User: Here are a nanobody and its target, a DUF429 domain-containing protein from Fervidicoccus.

Target: MNSDLGKNRNLNLVTEKIMVFGIDLSLNRPSSICLHSWNEKKLQLVKVDGEEAILSVILSKSEDYDYLLVAIDAPLSLNEESGFRDLDRLALSLGCKVLPISMEPMKKLAETGSRLSMRIKNLLKNAIVFETHPWSAAKLLGFSNTEEMVEKILGIHLRGDDADAAACCLVGSMLLLGKAAELVSEDGEDIFVIPEVVQ

Starting nanobody: DVQLVESGGGVVQPGGSLRLSCVASGYTFSLFSFGWYRQAPGKEREKVAHIGIFGYTNYADSAKGRFTISRDESKNTVYLQMNSLRPEDTAAYYCRAYDQTRGNAYWGQGTLVTVSS

Computed backbone of the complex, before any changes:
């Protein structure tokens, strides 16, 4: 029974200007970024190549918004002894299909993700950065994949990496609505966000 | 810069209740996540409860169902309501704030909870 998750929401959504970023981080091809202006109900997608370009997109919105929520489909920390982080084990226990960061492709992705997260936090004092897993989010909500989830919930026909980025934006939006679980590492510093499972 | 002041500790009988408070001063309260930790004599400090910047709560198994963490933005205060207290809950309880945008952590001085008959 999943009875106590997500009860105490304090963010005032009506008065804050919030930009939600959903990032499908890629090392081998351009990364997809979904930009969702929460207050204007406006969503757009861009593709950019490399960490510098990702930062430029995020920075371009920093002065126009009170908060930036940055949802990234990648591990954002490297501190593991057994290949799974403590955060990974929590996510697995809730049905997420995360991979161990000791795997070579995941290790490189985690290195890039953690560096990106650190750089965002260093450059911006109004950015809240968190990890998510859009494929698992779709499954937990009962969809076959991110394309179906985005189509059914947002009414938008997207494919591949763009659908994954939009799904990350959707998870960030669910967090703002009090409909997402905010999993936290043992040291209380790293955040993994997934949709809250309704009983 | 950021100061956390806990209060509400004391001596209580088994089965009793206590409400701990953590008043935060300094930076913007809304950008902090908060946790309650405890340390019994001779033991390692352990997380008891956590509340995120969006109000999502997490509890250690030992606290689940008995303790409730909450935050009041208007008072810059985090609470830990402890019900059905047991002797093994006896510990120093610490409030921890983590600035999610800057990556800095802050600790309060602690408040003592003693559960004994």
């Amino acid at each position: 029974m999943n009875s106590d998750l997500g009860k105490n929401r304090n963010l005032n959504l009506v008065t804050e200007k919030i930009m939600v970023f959903g990032i499908d981080l890629s090392l081998n091809r351009p990364s997809s970024i979904c930009l969702h202006s929460w207050n204007e109900k406006k969503l757009q997608l861009v593709k950019v190549d490399g960490e510098e370009a990702i930062l430029s997109v995020i920075l371009s919105k920093s002065e126009d918004y009170d908060y930036l929520l940055v949802a990234i489909d990648a591990p954002l920390s490297l501190n593991e002894e057994s290949g799974f982080r403590d955060l990974d084990r929590l996510a697995l226990s809730l049905g997420c299909k995360v991979l161990p960061i000791s795997m070579e492709p995941m290790k490189k992705l985690a290195e890039t993700g953690s560096r990106l997260s650190m750089r965002i936090k260093n450059l911006l004092k109004n950015a809240i950065v968190f990890e998510t897993h859009p494929w698992s989010a779709a499954k937990l909500l009962g969809f076959s994949n991110t394309e179906e989830m985005v189509e059914k919930i947002l009414g938008i026909h997207l494919r591949g990496d763009d659908a994954d980025a939009a799904a990350c934006c959707l998870v960030g939006s669910m967090l703002l609505l009090g409909k997402a679980a905010e999993l936290v590492s043992e040291d209380g510093e790293d955040i993994f966000v997934i949709p809250e499972v309704v009983q | 810069d950021v100061q956390l002041v806990e209060s509400g500790g004391g001596v209580v009988q088994p089965g009793g209740s206590l409400r701990l408070s953590c008043v935060a001063s300094g930076y913007t309260f809304s950008l902090f996540s908060f946790g309650w930790y405890r340390q019994a004599p001779g033991k390692e400090r352990e997380k008891v409860a956590h509340i995120g910047i969006f109000g999502y709560t997490n509890y250690a198994d030992s606290a689940k169902g008995r303790f409730t963490i909450s935050r009041d933005e208007s008072k810059n205060t985090v609470y830990l309501q402890m019900n059905s207290l047991r002797p093994e809950d006896t510990a120093a309880y610490y409030c921890r704030a983590y600035d999610q945008t800057r990556g800095n952590a802050y600790w309060g001085q602690g408040t003592l909870v003693t559960v004994s008959s």

How does the nanobody sit?

Advisor: In CDR2, Phe54 nestles among target Leu11, Leu69, Ile128, Leu175 and Leu176, while Tyr56 lies against the target strand at Ala181 and Glu182. In CDR3, Arg96 and Tyr98 meet the target loop at Glu189, and Thr101 and Arg102 reach target Lys125. In CDR1, Leu31 touches target Tyr67.

All structures and binding changes here are computed, and none is confirmed by measurement. Numbering is sequential along each chain, not by an antibody scheme. Each round mutates the best nanobody so far, the reference.

User: If we introduced Phe54Tyr + Tyr56Phe, should we expect the binder to improve?

Advisor: No, expect a decline. One hydroxyl is added among the target's leucines and another removed near target Glu182. The variant has no reliable pose, so its contacts cannot tell us which change matters.

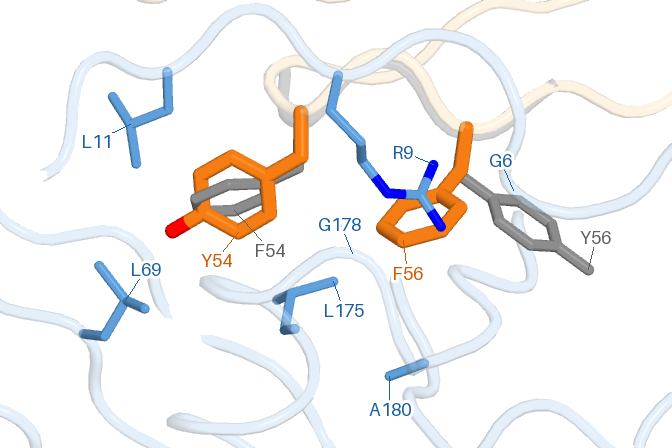
Phe54Tyr + Tyr56Phe on the reference pose near target Leu11 and Leu175, with old side chains gray, new ones orange and target residues blue. Only one of the repeated predictions is pictured each time, with dashes for its possible hydrogen bonds; the text follows the consensus of the predictions, so the two can differ.

User: Does Tyr98Trp + Gln100Arg weaken binding?

Advisor: No, it is predicted to strengthen it greatly, and this becomes the reference. Tyr98 only leaned on target Glu189, whereas Trp98 hydrogen-bonds to it and to the Gly188 backbone. Arg100 keeps glutamine's contact with target Ile191 and also bonds to that backbone. Framework Tyr37 and Lys47 gain bonds nearby, though Phe54 loses some packing. Both new side chains are hydrogen-bond donors, which probably suits this acidic loop.

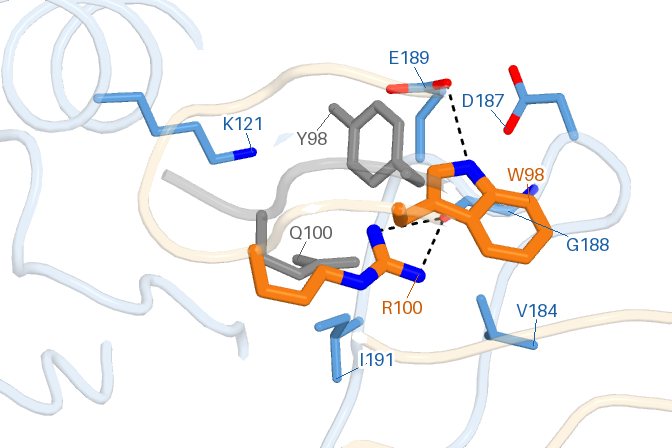
Tyr98Trp + Gln100Arg beside target Gly188, Glu189 and Ile191.

User: Would the Gly52Asn + Tyr56Leu variant hurt the binder's grip on the target?

Advisor: Yes, it is predicted to weaken binding. Asn52 hydrogen-bonds to target Glu182, which glycine only grazed, but the pose shifts. Leu56 leaves tyrosine's site at target Ala181, Glu182 and Glu196 for Leu11, Ile128, Leu175 and Leu176. The new contacts apparently fail to repay the rearrangement.

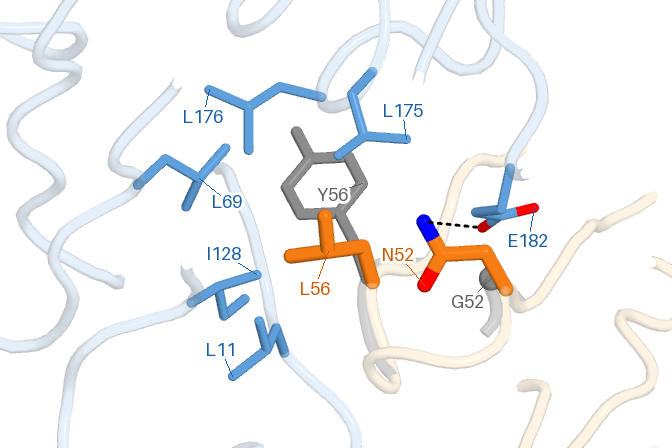
Gly52Asn + Tyr56Leu near target Leu175 and Glu182, with the reference overlaid on the variant's pose.

User: Should we expect Gly52Lys + Phe54Met to improve the binder?

Advisor: No, expect a steep decline, with no dependable pose. Lysine could in principle pair with target Glu182, but may not fit in glycine's space. Methionine also removes the ring that lay against target Leu11, Leu175 and Leu176.

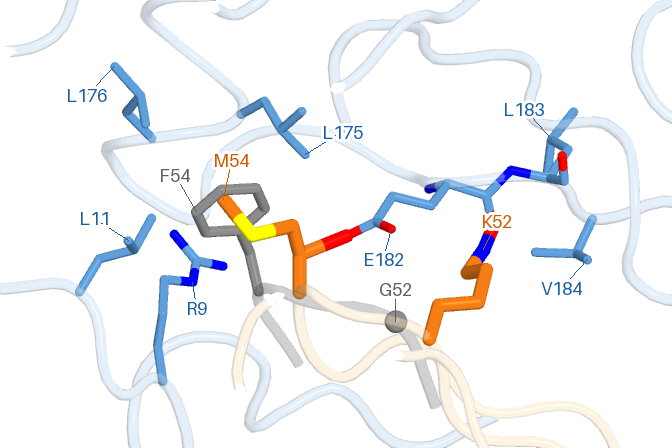
Gly52Lys + Phe54Met near target Leu175, Leu176 and Glu182.

User: Does Leu31Arg + Gly52Ser weaken binding?

Advisor: Yes, sharply, in the prediction, and no clear pose emerges. Arginine brings charge where Leu31 rested on target Asn10, Leu11 and Tyr67, and even serine may crowd position 52. Either could be responsible.

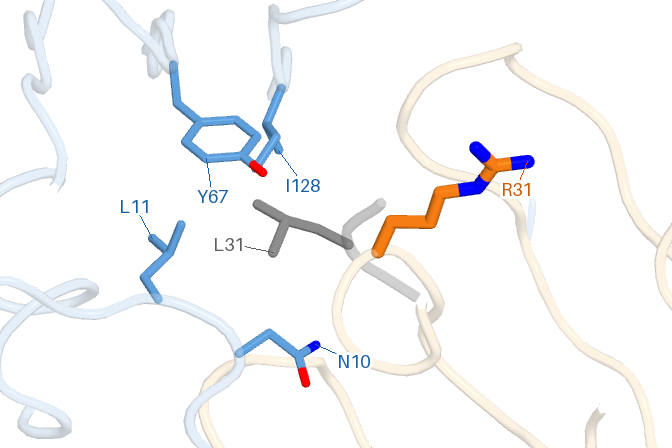
Leu31Arg on the reference pose near target Asn10, Leu11 and Tyr67.

User: Would His50Phe + Gly52Arg hurt the binder's grip?

Advisor: Yes, predicted binding falls a long way, and the pose is uncertain. His50 lay against target Val184, with Gly52 close to Glu182. Two larger side chains may overfill the space along that strand.

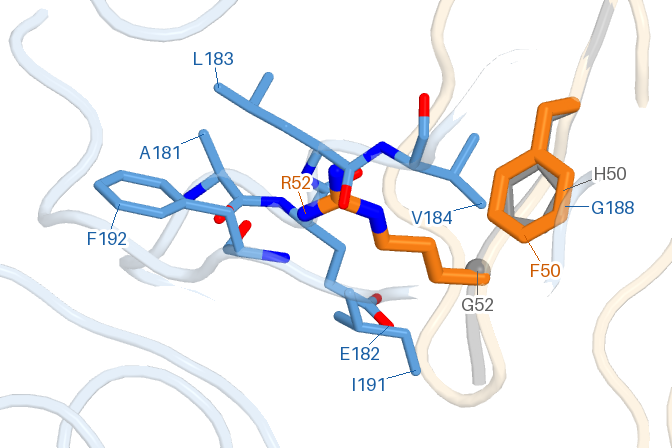
His50Phe + Gly52Arg on the reference pose near target Glu182 and Val184.

User: If we introduced Leu31Ser + Trp98Lys, should we expect an improvement?

Advisor: No, expect no meaningful change, so the reference stays. Ser31 gives up leucine's packing and only brushes target Tyr67. Lys98 trades tryptophan's hydrogen bonds for a salt bridge to target Glu189, while Arg96 takes up the Gly188 backbone. Losses and gains may cancel.

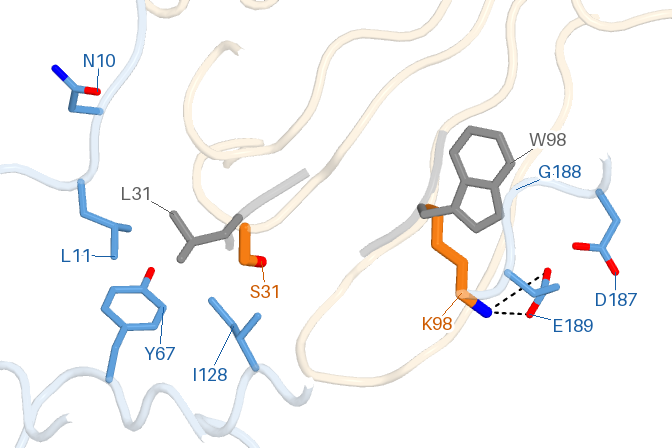
Leu31Ser + Trp98Lys near target Tyr67, Gly188 and Glu189.

User: Does Ser30Arg + Arg102Gly weaken binding?

Advisor: No, it is predicted to strengthen it, giving a new reference. Ser30 had no lasting contact, while Arg30 hydrogen-bonds through its backbone to target Asn10. Arg102 lay against target Lys125, and Gly102 forms a backbone hydrogen bond there instead. Removing a positive charge beside lysine plausibly helps, though neither mutation is tested alone.

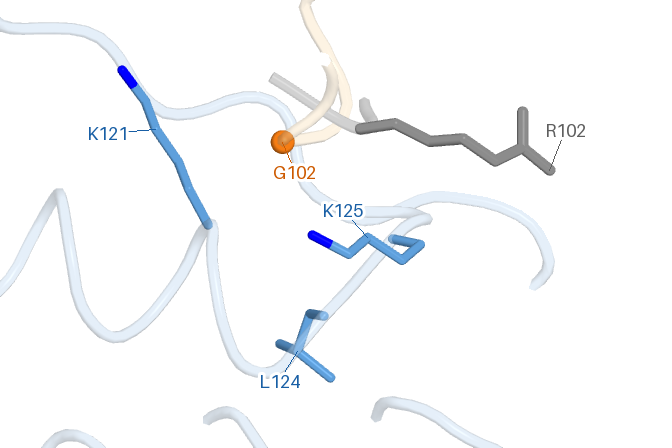
Arg102Gly near target Lys121, Leu124 and Lys125.

User: Would Phe54Glu + Thr101Ser hurt the binder's grip?

Advisor: Yes, weaker binding is expected. Glu54 gains a salt bridge to target Arg9 but loses the ring's packing on Leu11 and Leu176, among others. Ser101, lacking threonine's methyl group, keeps target Asn126 but loses Ile128. The bridge seems too little compensation.

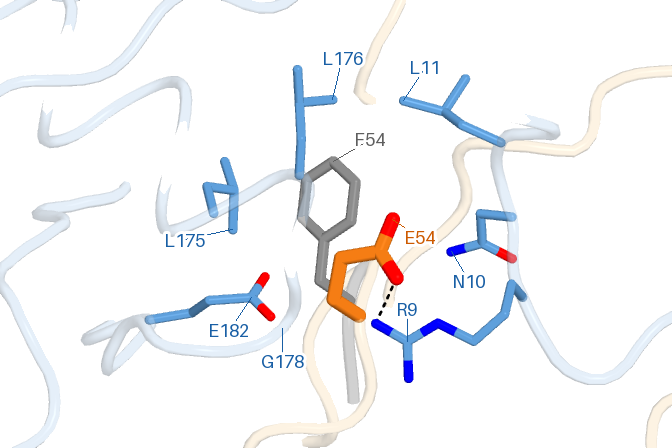
Phe54Glu near target Arg9, Leu11 and Leu175.

User: If we introduced Phe54Gln + Arg96Gly, should we expect the binder to improve?

Advisor: Yes, improvement is expected, and the pair joins the reference. Gln54 replaces much of the ring's packing with hydrogen bonds to the backbone of target Leu175 and Leu176, at a helix end. Its amide can donate to carbonyls there, which glutamate cannot. Gly96 gives up arginine's bond to target Asp187 and salt bridge to Glu189, while Trp98 now packs against Glu189. The credit cannot be divided.

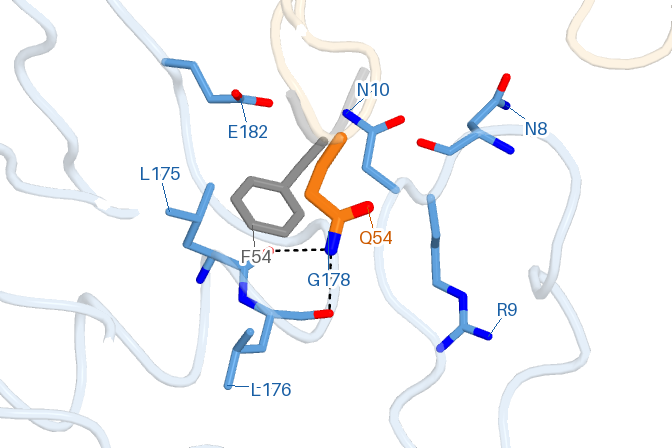
Phe54Gln near target Leu175, Leu176 and Gly178.

User: Does Arg30Glu + Gly55Ile weaken binding?

Advisor: Yes, a large loss is predicted, without a trustworthy pose. In the current reference, Arg30 forms a salt bridge with target Glu16, which glutamate would probably repel. Isoleucine may also strain CDR2 where Gly55 skims target Asn8 and Glu182.

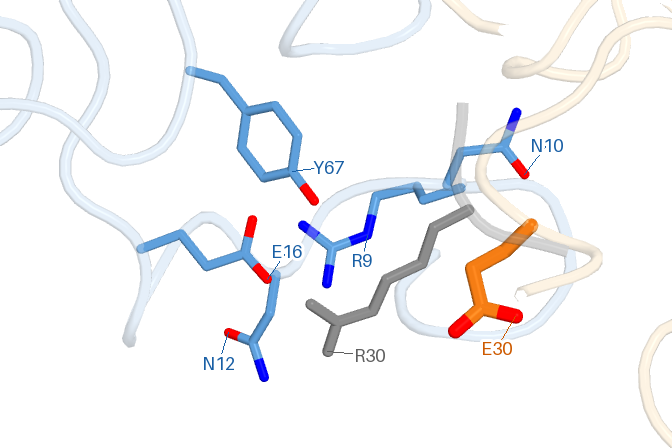
Arg30Glu on the reference pose near target Asn10 and Glu16.

User: Would Arg30Glu + Gly52Leu hurt the binder's grip?

Advisor: Yes, it is expected to weaken it severely, and no pose is convincing. The bridge to target Glu16 is again removed, and leucine adds bulk near target Glu182. Both Arg30Glu variants also replace a glycine, so the charge reversal's own cost is unknown.

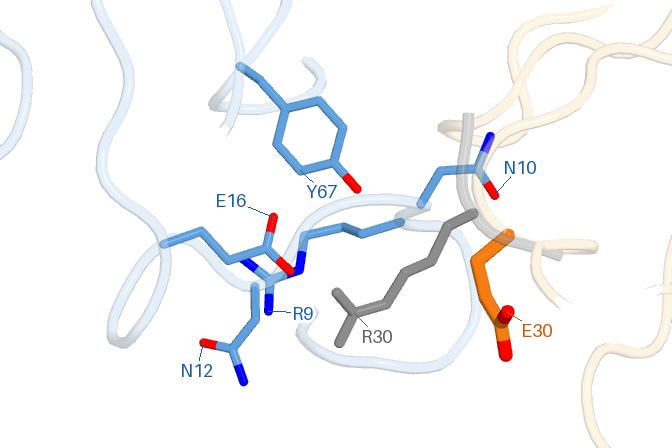
Arg30Glu on the reference pose near target Asn12 and Glu16.

User: Should we expect Gly52Tyr + Ala105Ile to improve the binder?

Advisor: No, expect a large decline, with the pose unresolved. Gly52 and Ala105 only grazed target Glu182 and Glu189, respectively. Such light contact need not mean there is room for a ring or a branched chain.

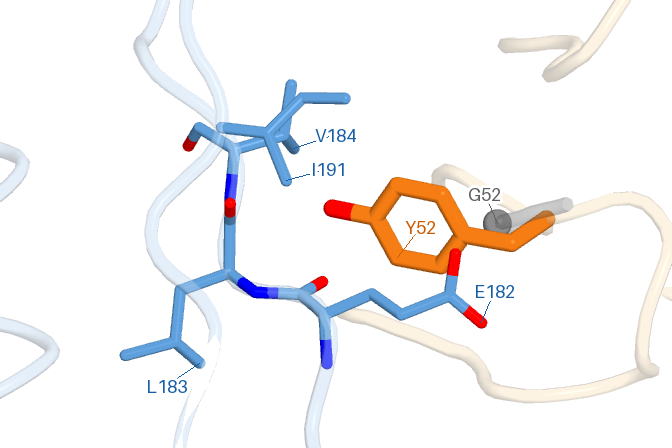
Gly52Tyr on the reference pose near target Glu182 and Val184.

User: Does Leu31Asp + Gly52Leu weaken binding?

Advisor: Yes, predicted binding is far weaker, and no firm placement results. Aspartate puts charge where Leu31 touched target Leu11, Tyr67 and Ile128, but crowding at position 52 could also account for the loss.

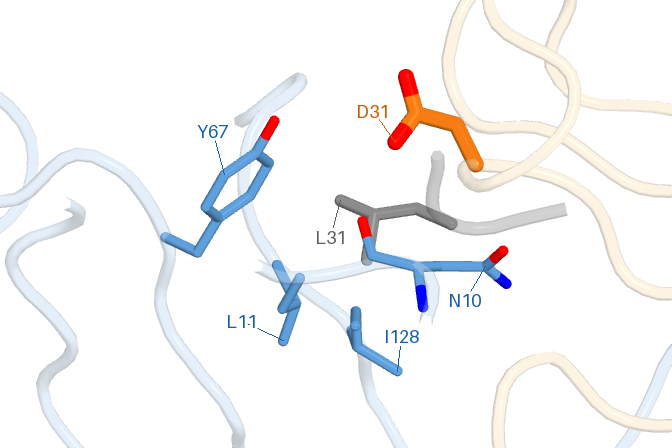
Leu31Asp on the reference pose near target Leu11, Tyr67 and Ile128.

User: Would Phe29Tyr + Asn58Phe hurt the binder's grip?

Advisor: No, predicted binding holds steady, and the reference stays. Tyr29 loses phenylalanine's faint contact with target Asn10. Phe58 reaches target Leu90, whereas asparagine only brushed Leu183, but the added hydrophobic contact brings no evident net gain.

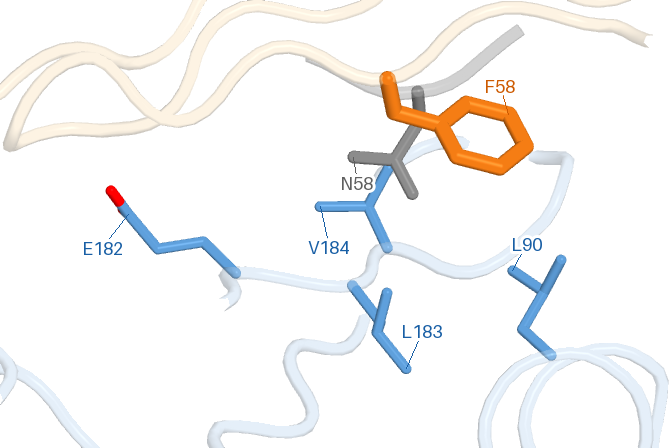
Asn58Phe near target Leu90 and Leu183.

User: If we introduced Ile53Asp + Thr101Ser, should we expect an improvement?

Advisor: No, expect a major decline, with no credible pose. Ile53 packed against target Leu175 and bonded through its backbone to Glu182, so aspartate would sit between a greasy side chain and a like charge. Serine also trims Thr101, which touched target Tyr67, Asn126 and Ile128. Both may contribute.

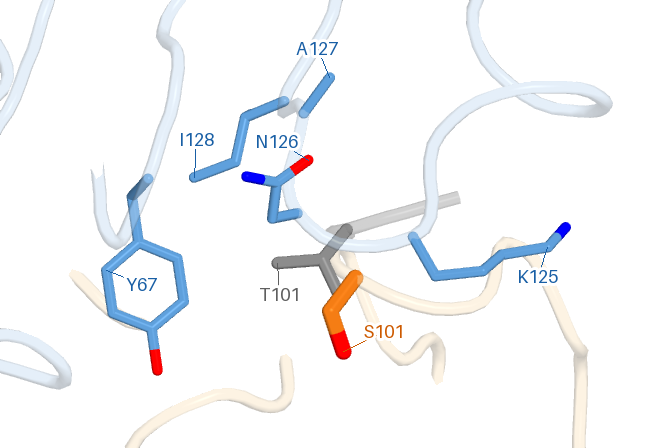
Thr101Ser on the reference pose near target Tyr67, Asn126 and Ile128.

User: Does Phe29His + Asn58Met weaken binding?

Advisor: No, binding looks unaffected in the prediction, and neither mutation is kept. His29 grazes target Tyr67 instead of Asn10. Met58 spreads across target Leu90, Leu183 and Val184, while Gly102 loses its bond to target Lys125, perhaps offsetting the gain.

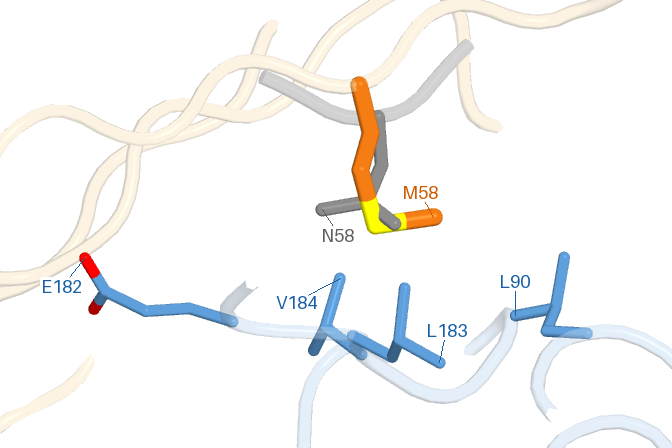
Asn58Met near target Leu90, Leu183 and Val184.

User: Which design is best overall?

Advisor: The one carrying Ser30Arg + Phe54Gln + Arg96Gly + Tyr98Trp + Gln100Arg + Arg102Gly. It has a confidently modelled interface and is predicted to bind far better than the start.

Final nanobody: DVQLVESGGGVVQPGGSLRLSCVASGYTFRLFSFGWYRQAPGKEREKVAHIGIQGYTNYADSAKGRFTISRDESKNTVYLQMNSLRPEDTAAYYCGAWDRTGGNAYWGQGTLVTVSS

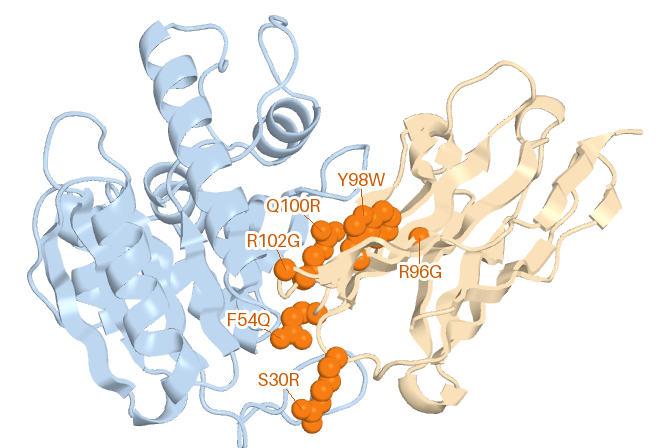
The final complex, with the target pale blue, the nanobody pale orange and side chains that differ from the start as orange spheres.

User: What does this target want from a binder?

Advisor: The predictions favor hydrogen bonds to its exposed backbone. Binder Trp98 and Arg100, supported by Tyr37 and Lys47, hold the target stretch from Val184 to Glu189, and a neutral amide at 54 meets target Leu175 and Leu176. They also favor arginine at 30 facing target Glu16, glycine at 102 beside target Lys125, and retained packing from binder His50, Ile53, Tyr56 and Thr101. Binder positions 29 and 58 look tolerant, and 96 can do without its salt bridge.

Above all, they favor keeping binder Gly52, since every variant replacing it fares worse. Bulk at 55, charge at 31 and acids at 30, 53 or 54 also look best avoided. Because mutations always come in pairs, each single-position preference remains an inference.